# Nanobody variants against bacterial thioredoxin

Target, bacterial thioredoxin: MATVTVTEKTFNKTIEKGVTLIDFWATWCPPCQMQSPVLEELSNDLEGKVTIGKVDVDQEQNLAAQYQIQSIPTLLIFKDGQLVQSLVGFNPKPNLENVLAQYM

Starting nanobody (VHH) binder: EVQLLESGGGEVQPGGSLRLSCAASGFTFSDYYMHWYRQAPGKQREWVSTITDDGSTYYAESVKGRFTISRDNAKNTLYLQMSSLRAEDTAVYYCARSKSVTWVGKVWGQGTLVTVKP

The predicted pose of the binder on its target:
Amino acid sequence: MATVTVTEKTFNKTIEKGVTLIDFWATWCPPCQMQSPVLEELSNDLEGKVTIGKVDVDQEQNLAAQYQIQSIPTLLIFKDGQLVQSLVGFNPKPNLENVLAQYM
Amino acid sequence: EVQLLESGGGEVQPGGSLRLSCAASGFTFSDYYMHWYRQAPGKQREWVSTITDDGSTYYAESVKGRFTISRDNAKNTLYLQMSSLRAEDTAVYYCARSKSVTWVGKVWGQGTLVTVKP
């Protein structure tokens, strides 16, 4: 399954159960462009186990402010609606696999 | 003191063209990402386009193919060439700068009004 576009209206439902990784990004951000194919691949590999969502910070400014996002990309990991980890900057696939496995 | 001054706004018919400029001073212009945003009455400010310090360009889906962002580092000036204008492009257009990928702490200009008559 491809990554899911997440908005302020869908955010709470997206993170409420299971393990969810949320990528805060913008189209003008080169390391975000590097992160995107990694997340698509990971979403396919972890289908049914982890939900991977993307929040465009220019479109969802209130969400970015709520989580105090200062630079992008920033990846937030939620377990059953609770923030459990924050990763700033580009993260290669093996790193994300290791981090996500801790909460699965 | 950092200053950004937009100009080139005005009234235009649907399908028309305008070129916006943003004169920058008080900082090393070539080191910064430069952005155009716009805000229509009663709506949230909307990202339009970005040009990075190395010249890479990015556009909102709603303006791709119609708008072209550019910069002239020798003149410390940011541009937005707008064509095929539509009524929904009516807004105050703002330029902004940011340090690379840091999205908070942008410095903004005062805006220039673009009105596309229906």
């Amino acid at each position: 399954m491809a990554t899911v576009t997440v908005t302020e209206k869908t955010f709470n439902k997206t993170i409420e159960k299971g393990v969810t990784l949320i990528d805060f990004w913008a189209t003008w951000c080169p390391p975000c462009q590097m992160q995107s194919p990694v997340l698509e691949e990971l979403s396919n590999d972890l289908e049914g186990k982890v939900t991977i969502g993307k929040v465009d910070v220019d479109q969802e400014q209130n969400l970015a402010a709520q989580y105090q996002i200062q630079s992008i990309p920033t990846l937030l990991i939620f377990k059953d609606g609770q923030l459990v980890q924050s990763l700033v900057g580009f993260n290669p696939k093996p790193n994300l696999e290791n981090v996500l496995a801790q909460y699965m | 003191e950092v200053q950004l001054l937009e100009s080139g706004g005005g009234e235009v018919q649907p399908g028309g063209s305008l070129r916006l400029s943003c004169a920058a001073s008080g900082f090393t212009f070539s080191d910064y990402y430069m952005h155009w945003y716009r805000q229509a009455p009663g709506k949230q400010r909307e990202w339009v386009s970005t040009i990075t310090d190395d010249g890479s360009t990015y556009y909102a889906e709603s303006v791709k193919g119609r708008f072209t962002i550019s910069r002239d580092n020798a003149k410390n000036t940011l541009y937005l060439q707008m064509s095929s204008l539509r009524a929904e492009d009516t807004a105050v257009y703002y330029c902004a700068r940011s340090k690379s990928v840091t999205w908070v702490g942008k410095v903004w200009g005062q805006g220039t009004l673009v009105t596309v008559k229906p």

Binding was never measured, and all structures and outcomes described here are computational predictions.

## CDR3 and CDR2 beside target W28

The first design carried W103G in the binder's CDR3 (residues are numbered sequentially along each chain). The tryptophan had rested against target W28, V57, A64, I69 and Q70, with hydrogen bonds to the backbones of I69 and Q70. Predicted binding was reduced relative to the starting sequence, which remained the template for further edits. The variant could not be placed reliably on the target, probably because glycine removed a broad nonpolar surface and loosened the loop.

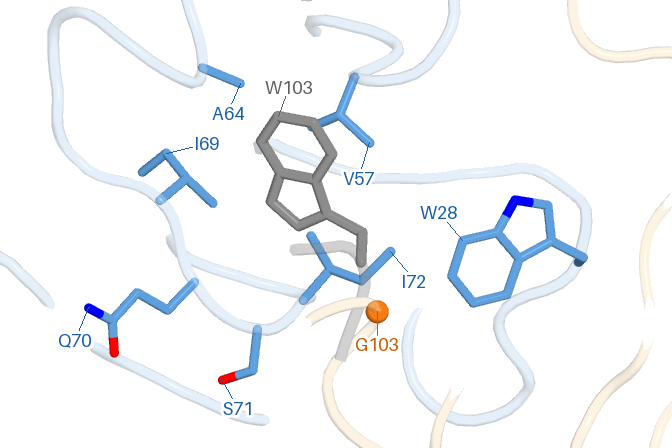
W103G overlaid on the template's pose near target W28, V57, A64 and I69 to I72, with the old side chain in gray, the new residue in orange and target residues in blue. The close-ups each come from a single predicted structure, whose polar contacts are dashed; only those that persist from model to model count as bonds in the text.

In CDR2, T50N replaced a threonine that lay against target W28. This design was expected to be a weaker binder and was set aside. No dependable binding arrangement emerged. Asparagine is more polar and lacks threonine's methyl group, so it may have been a poorer partner for the indole ring.

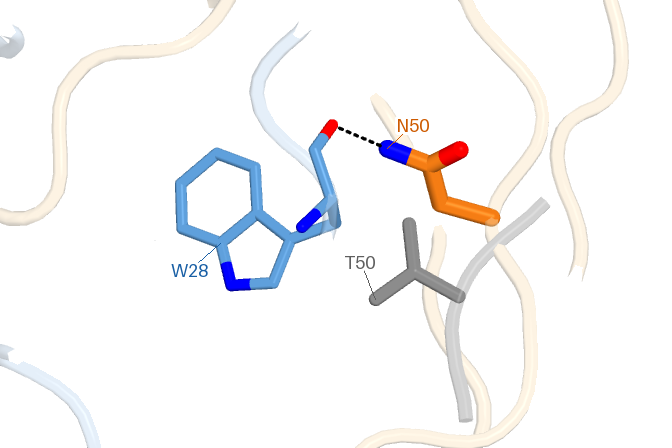
The binder's T50N edit beside target W28.

W103L put leucine in place of the CDR3 tryptophan that contacted target W28, V57, A64, I69 and Q70. Predicted binding was improved, and the design became the template. Leucine met target V57, I69 and I72 and kept the backbone hydrogen bond with Q70, although the bond to I69 was lost, as was the contact of binder V104 with target Q70. A compact, branched side chain may have fitted this aliphatic patch better than a rigid indole.

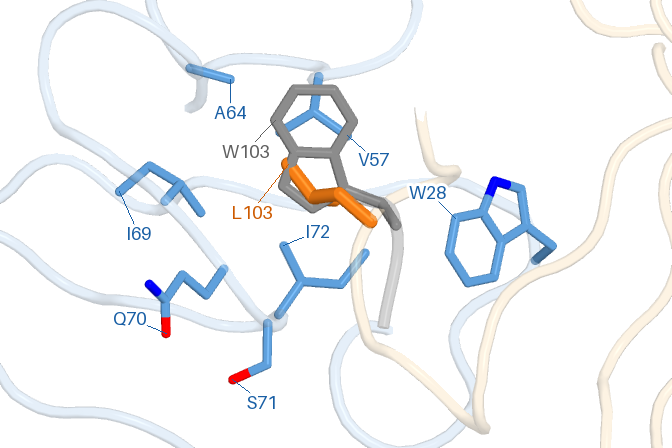
W103L with target W28, V57, A64 and I69 to I72.

## CDR1 and CDR3 around target W28 to P31

The CDR1 edit H35I exchanged a histidine that contacted target W28 for isoleucine. The modelled interaction became much weaker, and the edit was dropped. The binder had no well-defined position on the target, suggesting that a branched aliphatic group could not supply the flat shape or polarity of the imidazole.

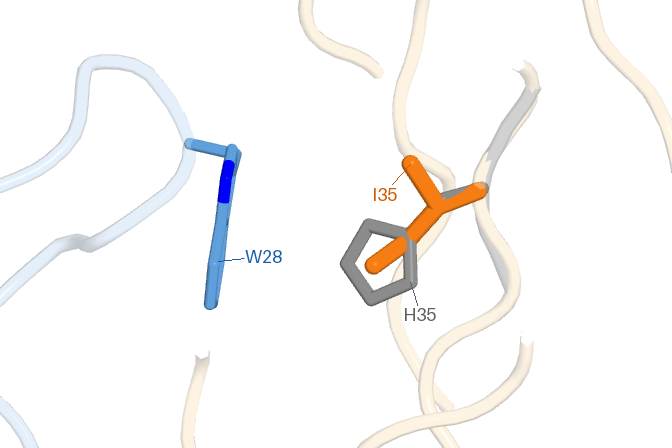
H35I near target W28, with the variant superimposed on the template's pose.

S98R lengthened a CDR3 residue that had only grazed target W28. The edit was predicted to stabilize the complex and joined W103L in the template. Arginine lay against target W28, and binder V104 regained its contact with target Q70. The longer side chain probably helped by reaching the indole, a favorable partner for a flat, positively charged guanidinium group.

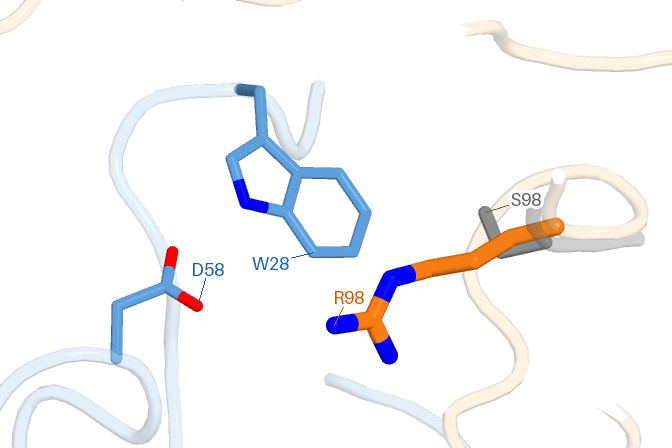
S98R with target W28 and D58.

V101Q altered a CDR3 valine that, in this template, touched target W28, C29, P31 and I72 and shared a backbone hydrogen bond with I72. Predicted binding was reduced, so valine stayed. Glutamine preserved the hydrogen bond and the other contacts but no longer met target W28. Its polar amide was probably less suited to this largely nonpolar surface.

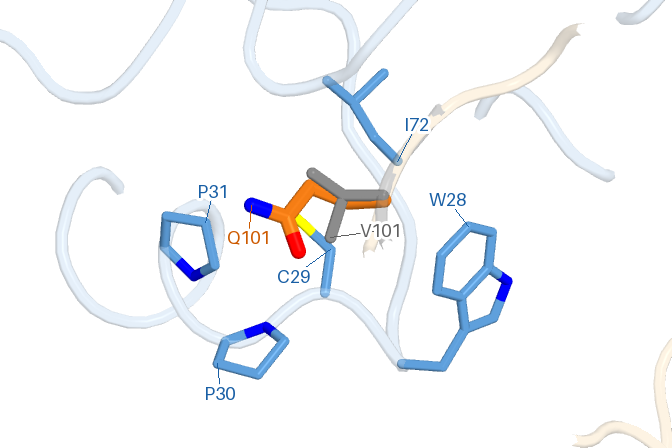
V101Q with target W28, C29, P30, P31 and I72.

In CDR1, Y33R substituted arginine for a tyrosine that rested on target W28 and P30. The result was expected to be a much weaker binder and was not kept. Its placement on the target was uncertain. A flexible, charged side chain apparently could not replace an aromatic ring against the tryptophan and proline, even though arginine had suited binder position 98.

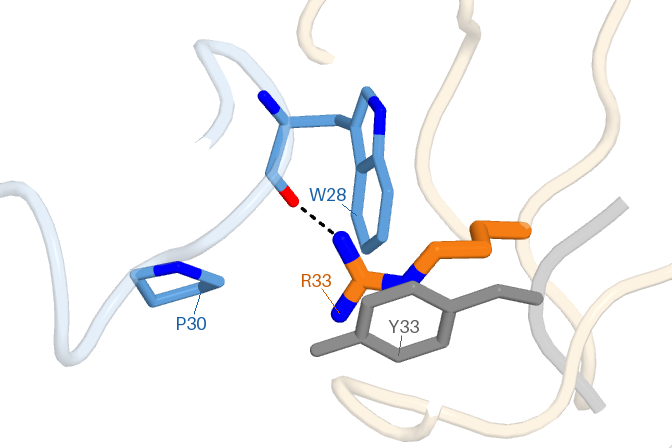
Y33R beside target W28 and P30.

V101L enlarged the binder valine lying among target W28, C29, P31 and I72. The modelled interaction grew weaker, and the template was retained. Leucine kept the backbone hydrogen bond to target I72 and still touched W28, C29 and P31, but it lost its packing against I72, while binder Y33 parted from target P30. Shape therefore seemed to matter here as well as hydrophobicity.

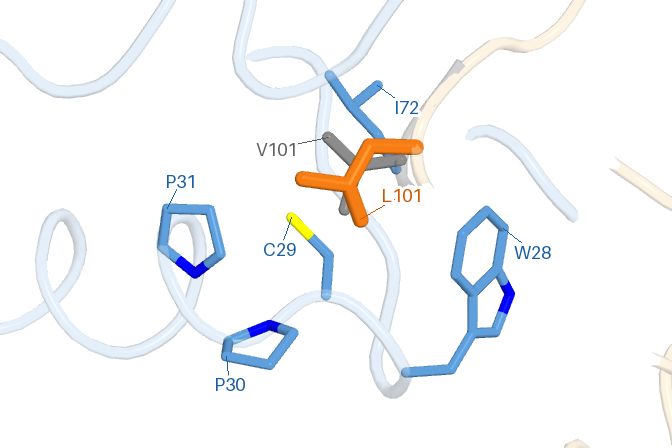
V101L with target W28 to P31 and I72.

Y33V replaced the CDR1 ring that contacted target W28 and P30 with a short, branched side chain. This edit was predicted to destabilize the complex greatly and was discarded. No reliable bound structure was obtained. Valine, although nonpolar, probably lacked the reach and flat face needed to cover these target residues.

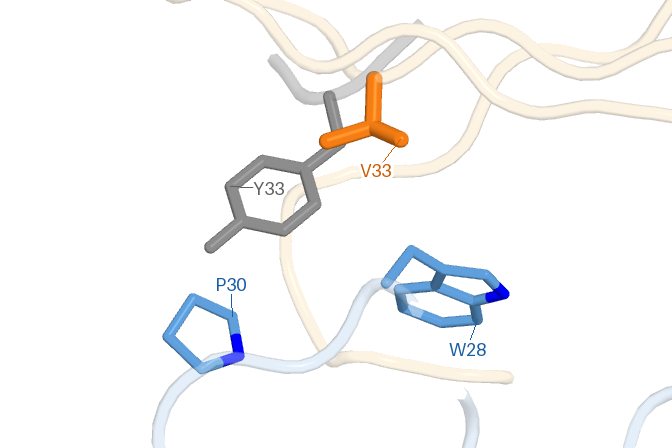
Y33V next to target W28 and P30.

Y33F removed only the hydroxyl from the same binder tyrosine, which lay against target W28 and P30. Predicted binding was essentially unchanged, and the template kept tyrosine. Phenylalanine maintained both contacts. Taken with the arginine and valine designs, this suggested that the aromatic ring did the work and the hydroxyl added little.

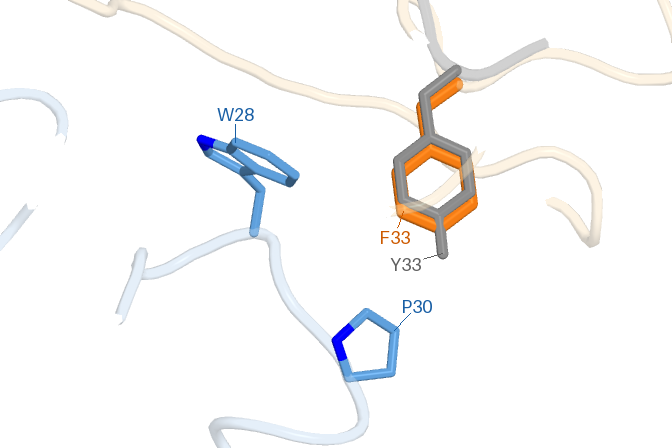
Y33F with target W28 and P30.

V101F introduced an aromatic ring where the binder's valine had met target W28, C29, P31 and I72. Predicted binding was sharply reduced, and the edit was not carried forward. Phenylalanine retained the backbone hydrogen bond but traded contact with target W28 for P30, which binder Y33 no longer touched. The bulky ring may have crowded the site and disturbed the neighboring CDR1 packing.

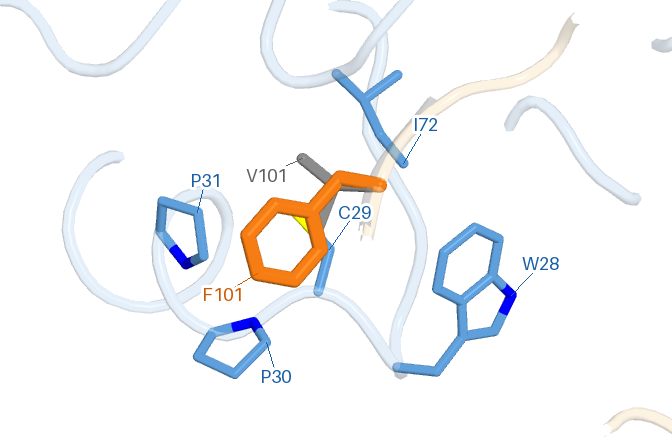
V101F among target W28, C29, P30, P31 and I72.

H35L placed leucine at the CDR1 position where histidine contacted target W28. The design was expected to be a far weaker binder, so histidine remained. Leucine itself still touched target W28, but binder Y33 and T50 lost their contacts with that ring, and binder Y37 lost its hydrogen bond to target D58. Together with H35I, this implied that histidine helped to seat the surrounding interface in a way these aliphatic residues could not.

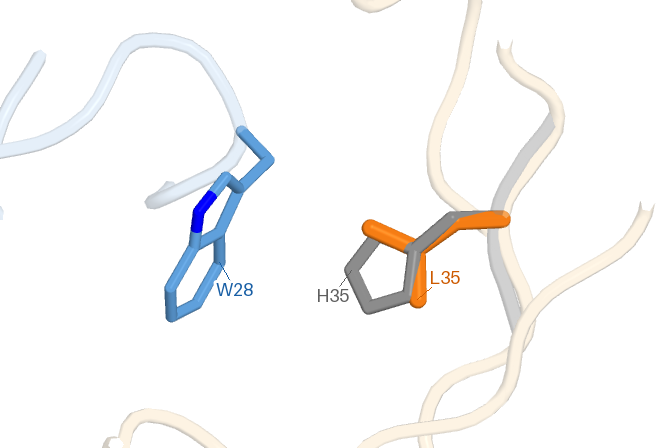
H35L near target W28, with the template binder superimposed on the new pose.

V101D put a carboxylate in place of the CDR3 valine that touched target W28, C29, P31 and I72. The modelled interaction became far weaker, leaving the template as it was. The binder could not be positioned with confidence. A likely cause was the cost of stripping water from a charged group against a nonpolar patch.

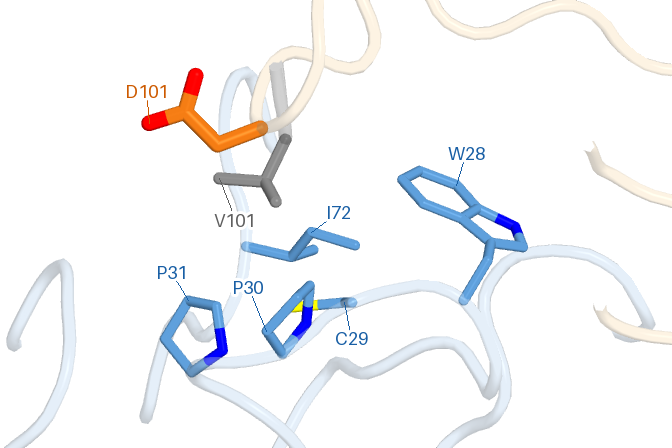
V101D with target W28 to P31 and I72.

## CDR3 along target Q70 to I72, and the CDR2 flank

V104H changed a CDR3 valine that leaned against target Q70. Predicted binding stayed about the same, and the edit was not adopted. Histidine formed a hydrogen bond to the backbone of target Q70 in place of the packing contact, so one modest interaction may simply have offset the loss of another.

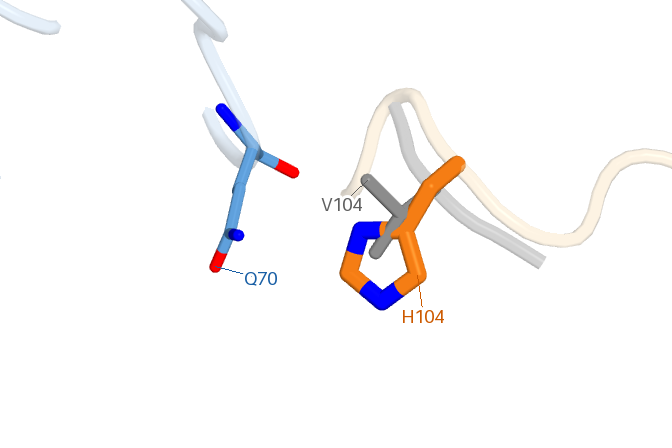
V104H beside target Q70.

T102A trimmed a CDR3 threonine that made only glancing contact with target Q70 and S71. The edit was predicted to leave the stability of the complex much as it was, and the template kept threonine. Alanine brushed the same residues just as lightly, consistent with a side chain that contributed little direct packing.

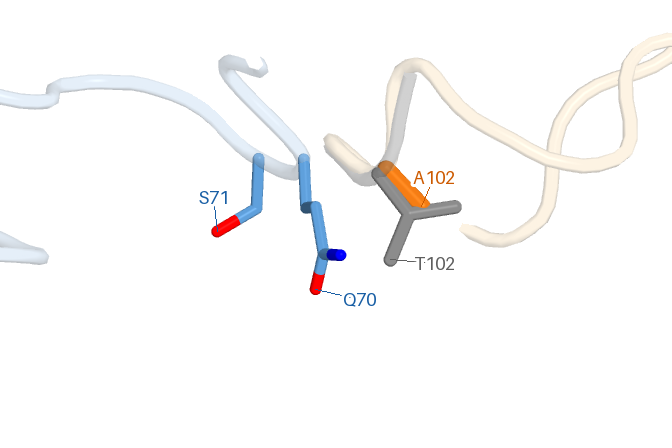
T102A near target Q70 and S71.

V101G removed the binder side chain that had nestled against target W28, C29, P31 and I72. Predicted binding was greatly reduced, and valine was retained. No trustworthy arrangement of the complex emerged. Glycine probably left the patch uncovered, and its flexibility may have made the backbone pairing with target I72 harder to maintain.

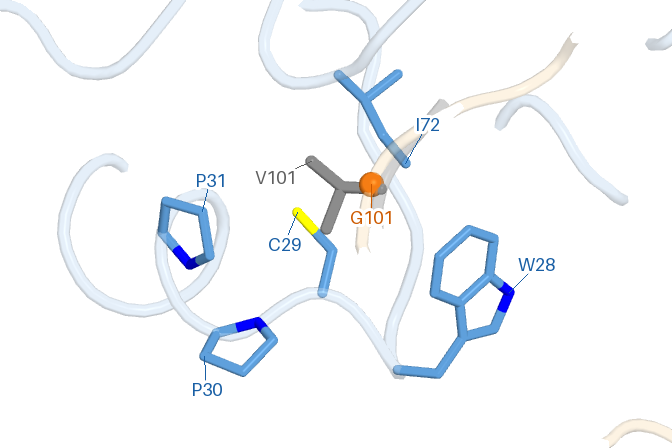
V101G with target W28, C29, P30, P31 and I72.

In CDR2, Y58W enlarged an aromatic residue that lay against target W28. The design was expected to be a weaker binder and was set aside. Tryptophan kept that contact and also reached target T27 and Q33. The contacts did not explain the outcome, since the new side chain touched more of the target than the old one had.

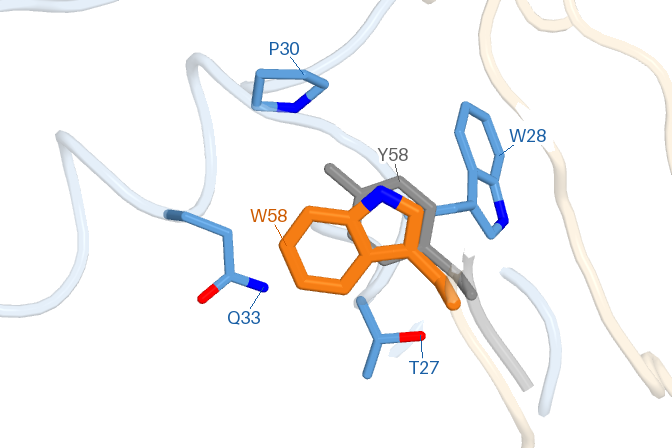
Y58W with target T27, W28, P30 and Q33.

T102S took the methyl group off the CDR3 threonine that skimmed target Q70 and S71. The modelled interaction became stronger, and the edit entered the template alongside S98R and W103L. Serine remained at the margin of the same target residues, so direct contacts offered no explanation. Because alanine had made little difference, keeping a hydroxyl while losing the branch may have favored a suitable loop conformation.

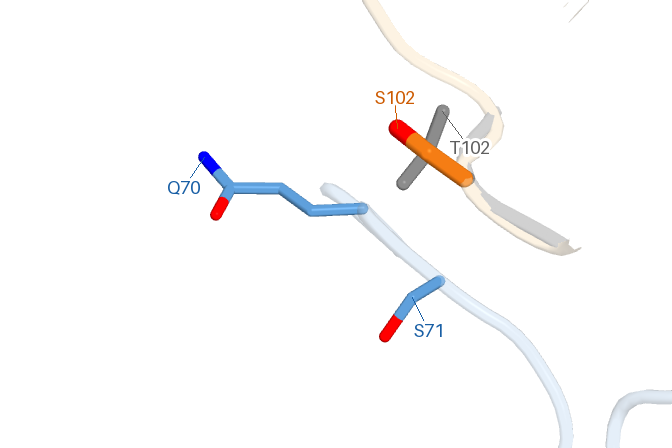
T102S near target Q70 and S71.

V101D was made again, now in the template containing S102, where the binder's valine still contacted target W28, C29, P31 and I72. It was predicted to destabilize the complex severely and was not kept. Aspartate held the backbone hydrogen bond and packing with target I72 but lost W28, C29 and P31. The backbone pairing apparently could not compensate for a charge at this nonpolar site.

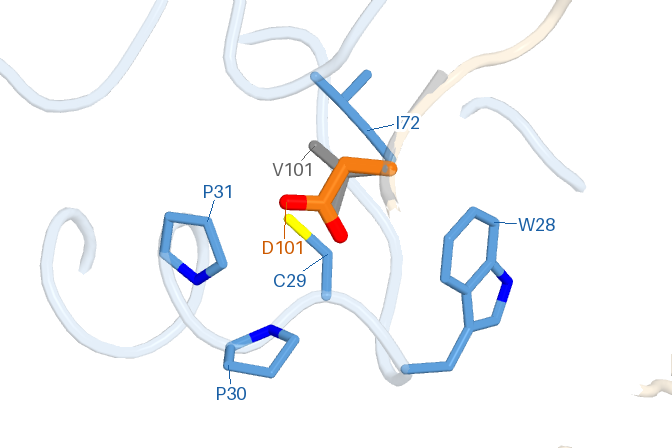
V101D beside target W28, C29, P30, P31 and I72.

## The interface as a whole

The best design combined S98R, T102S and W103L. It was expected to be a much stronger binder than the starting nanobody, although its interface was predicted with only moderate confidence.

Final binder sequence: EVQLLESGGGEVQPGGSLRLSCAASGFTFSDYYMHWYRQAPGKQREWVSTITDDGSTYYAESVKGRFTISRDNAKNTLYLQMSSLRAEDTAVYYCARRKSVSLVGKVWGQGTLVTVKP

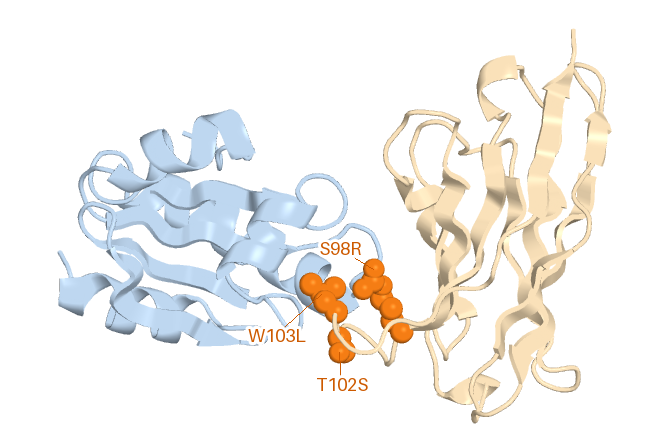
The whole final complex, with the target in pale blue, the binder in pale orange and the side chains changed by S98R, T102S and W103L as orange spheres.

The predictions favored a binder that surrounded target W28 with well-matched side chains. On the binder, this meant an aromatic ring at position 33, either tyrosine or phenylalanine, together with histidine at 35, threonine at 50, tyrosine at 58 and arginine at 98. In the binder's framework, W47 lay against target T27, W28 and D58, while binder Y37 formed a hydrogen bond to target D58. Neither of these framework positions was varied, so their importance went untested.

In CDR3, the predictions favored compact hydrophobic residues whose backbones also paired with the target. Binder V101 covered target W28, C29, P31 and I72 while bonding to the I72 backbone, and it outperformed every replacement tried. Binder L103 met target W28, V57, I69, Q70 and I72 in the final complex and bonded to the Q70 backbone. Between them, serine was preferred at binder position 102 for reasons that remained uncertain, and position 104 accepted valine or histidine.

The changes to avoid, according to the predictions, were above all loss of the ring at binder position 33, leucine or isoleucine at 35, and aspartate, glycine or phenylalanine at 101. Smaller but clear predicted penalties came with glutamine or leucine at 101, glycine at 103, asparagine at 50 and tryptophan at 58. Across this surface, modelled binding appeared to depend more on a close match of shape and polarity than on added bulk.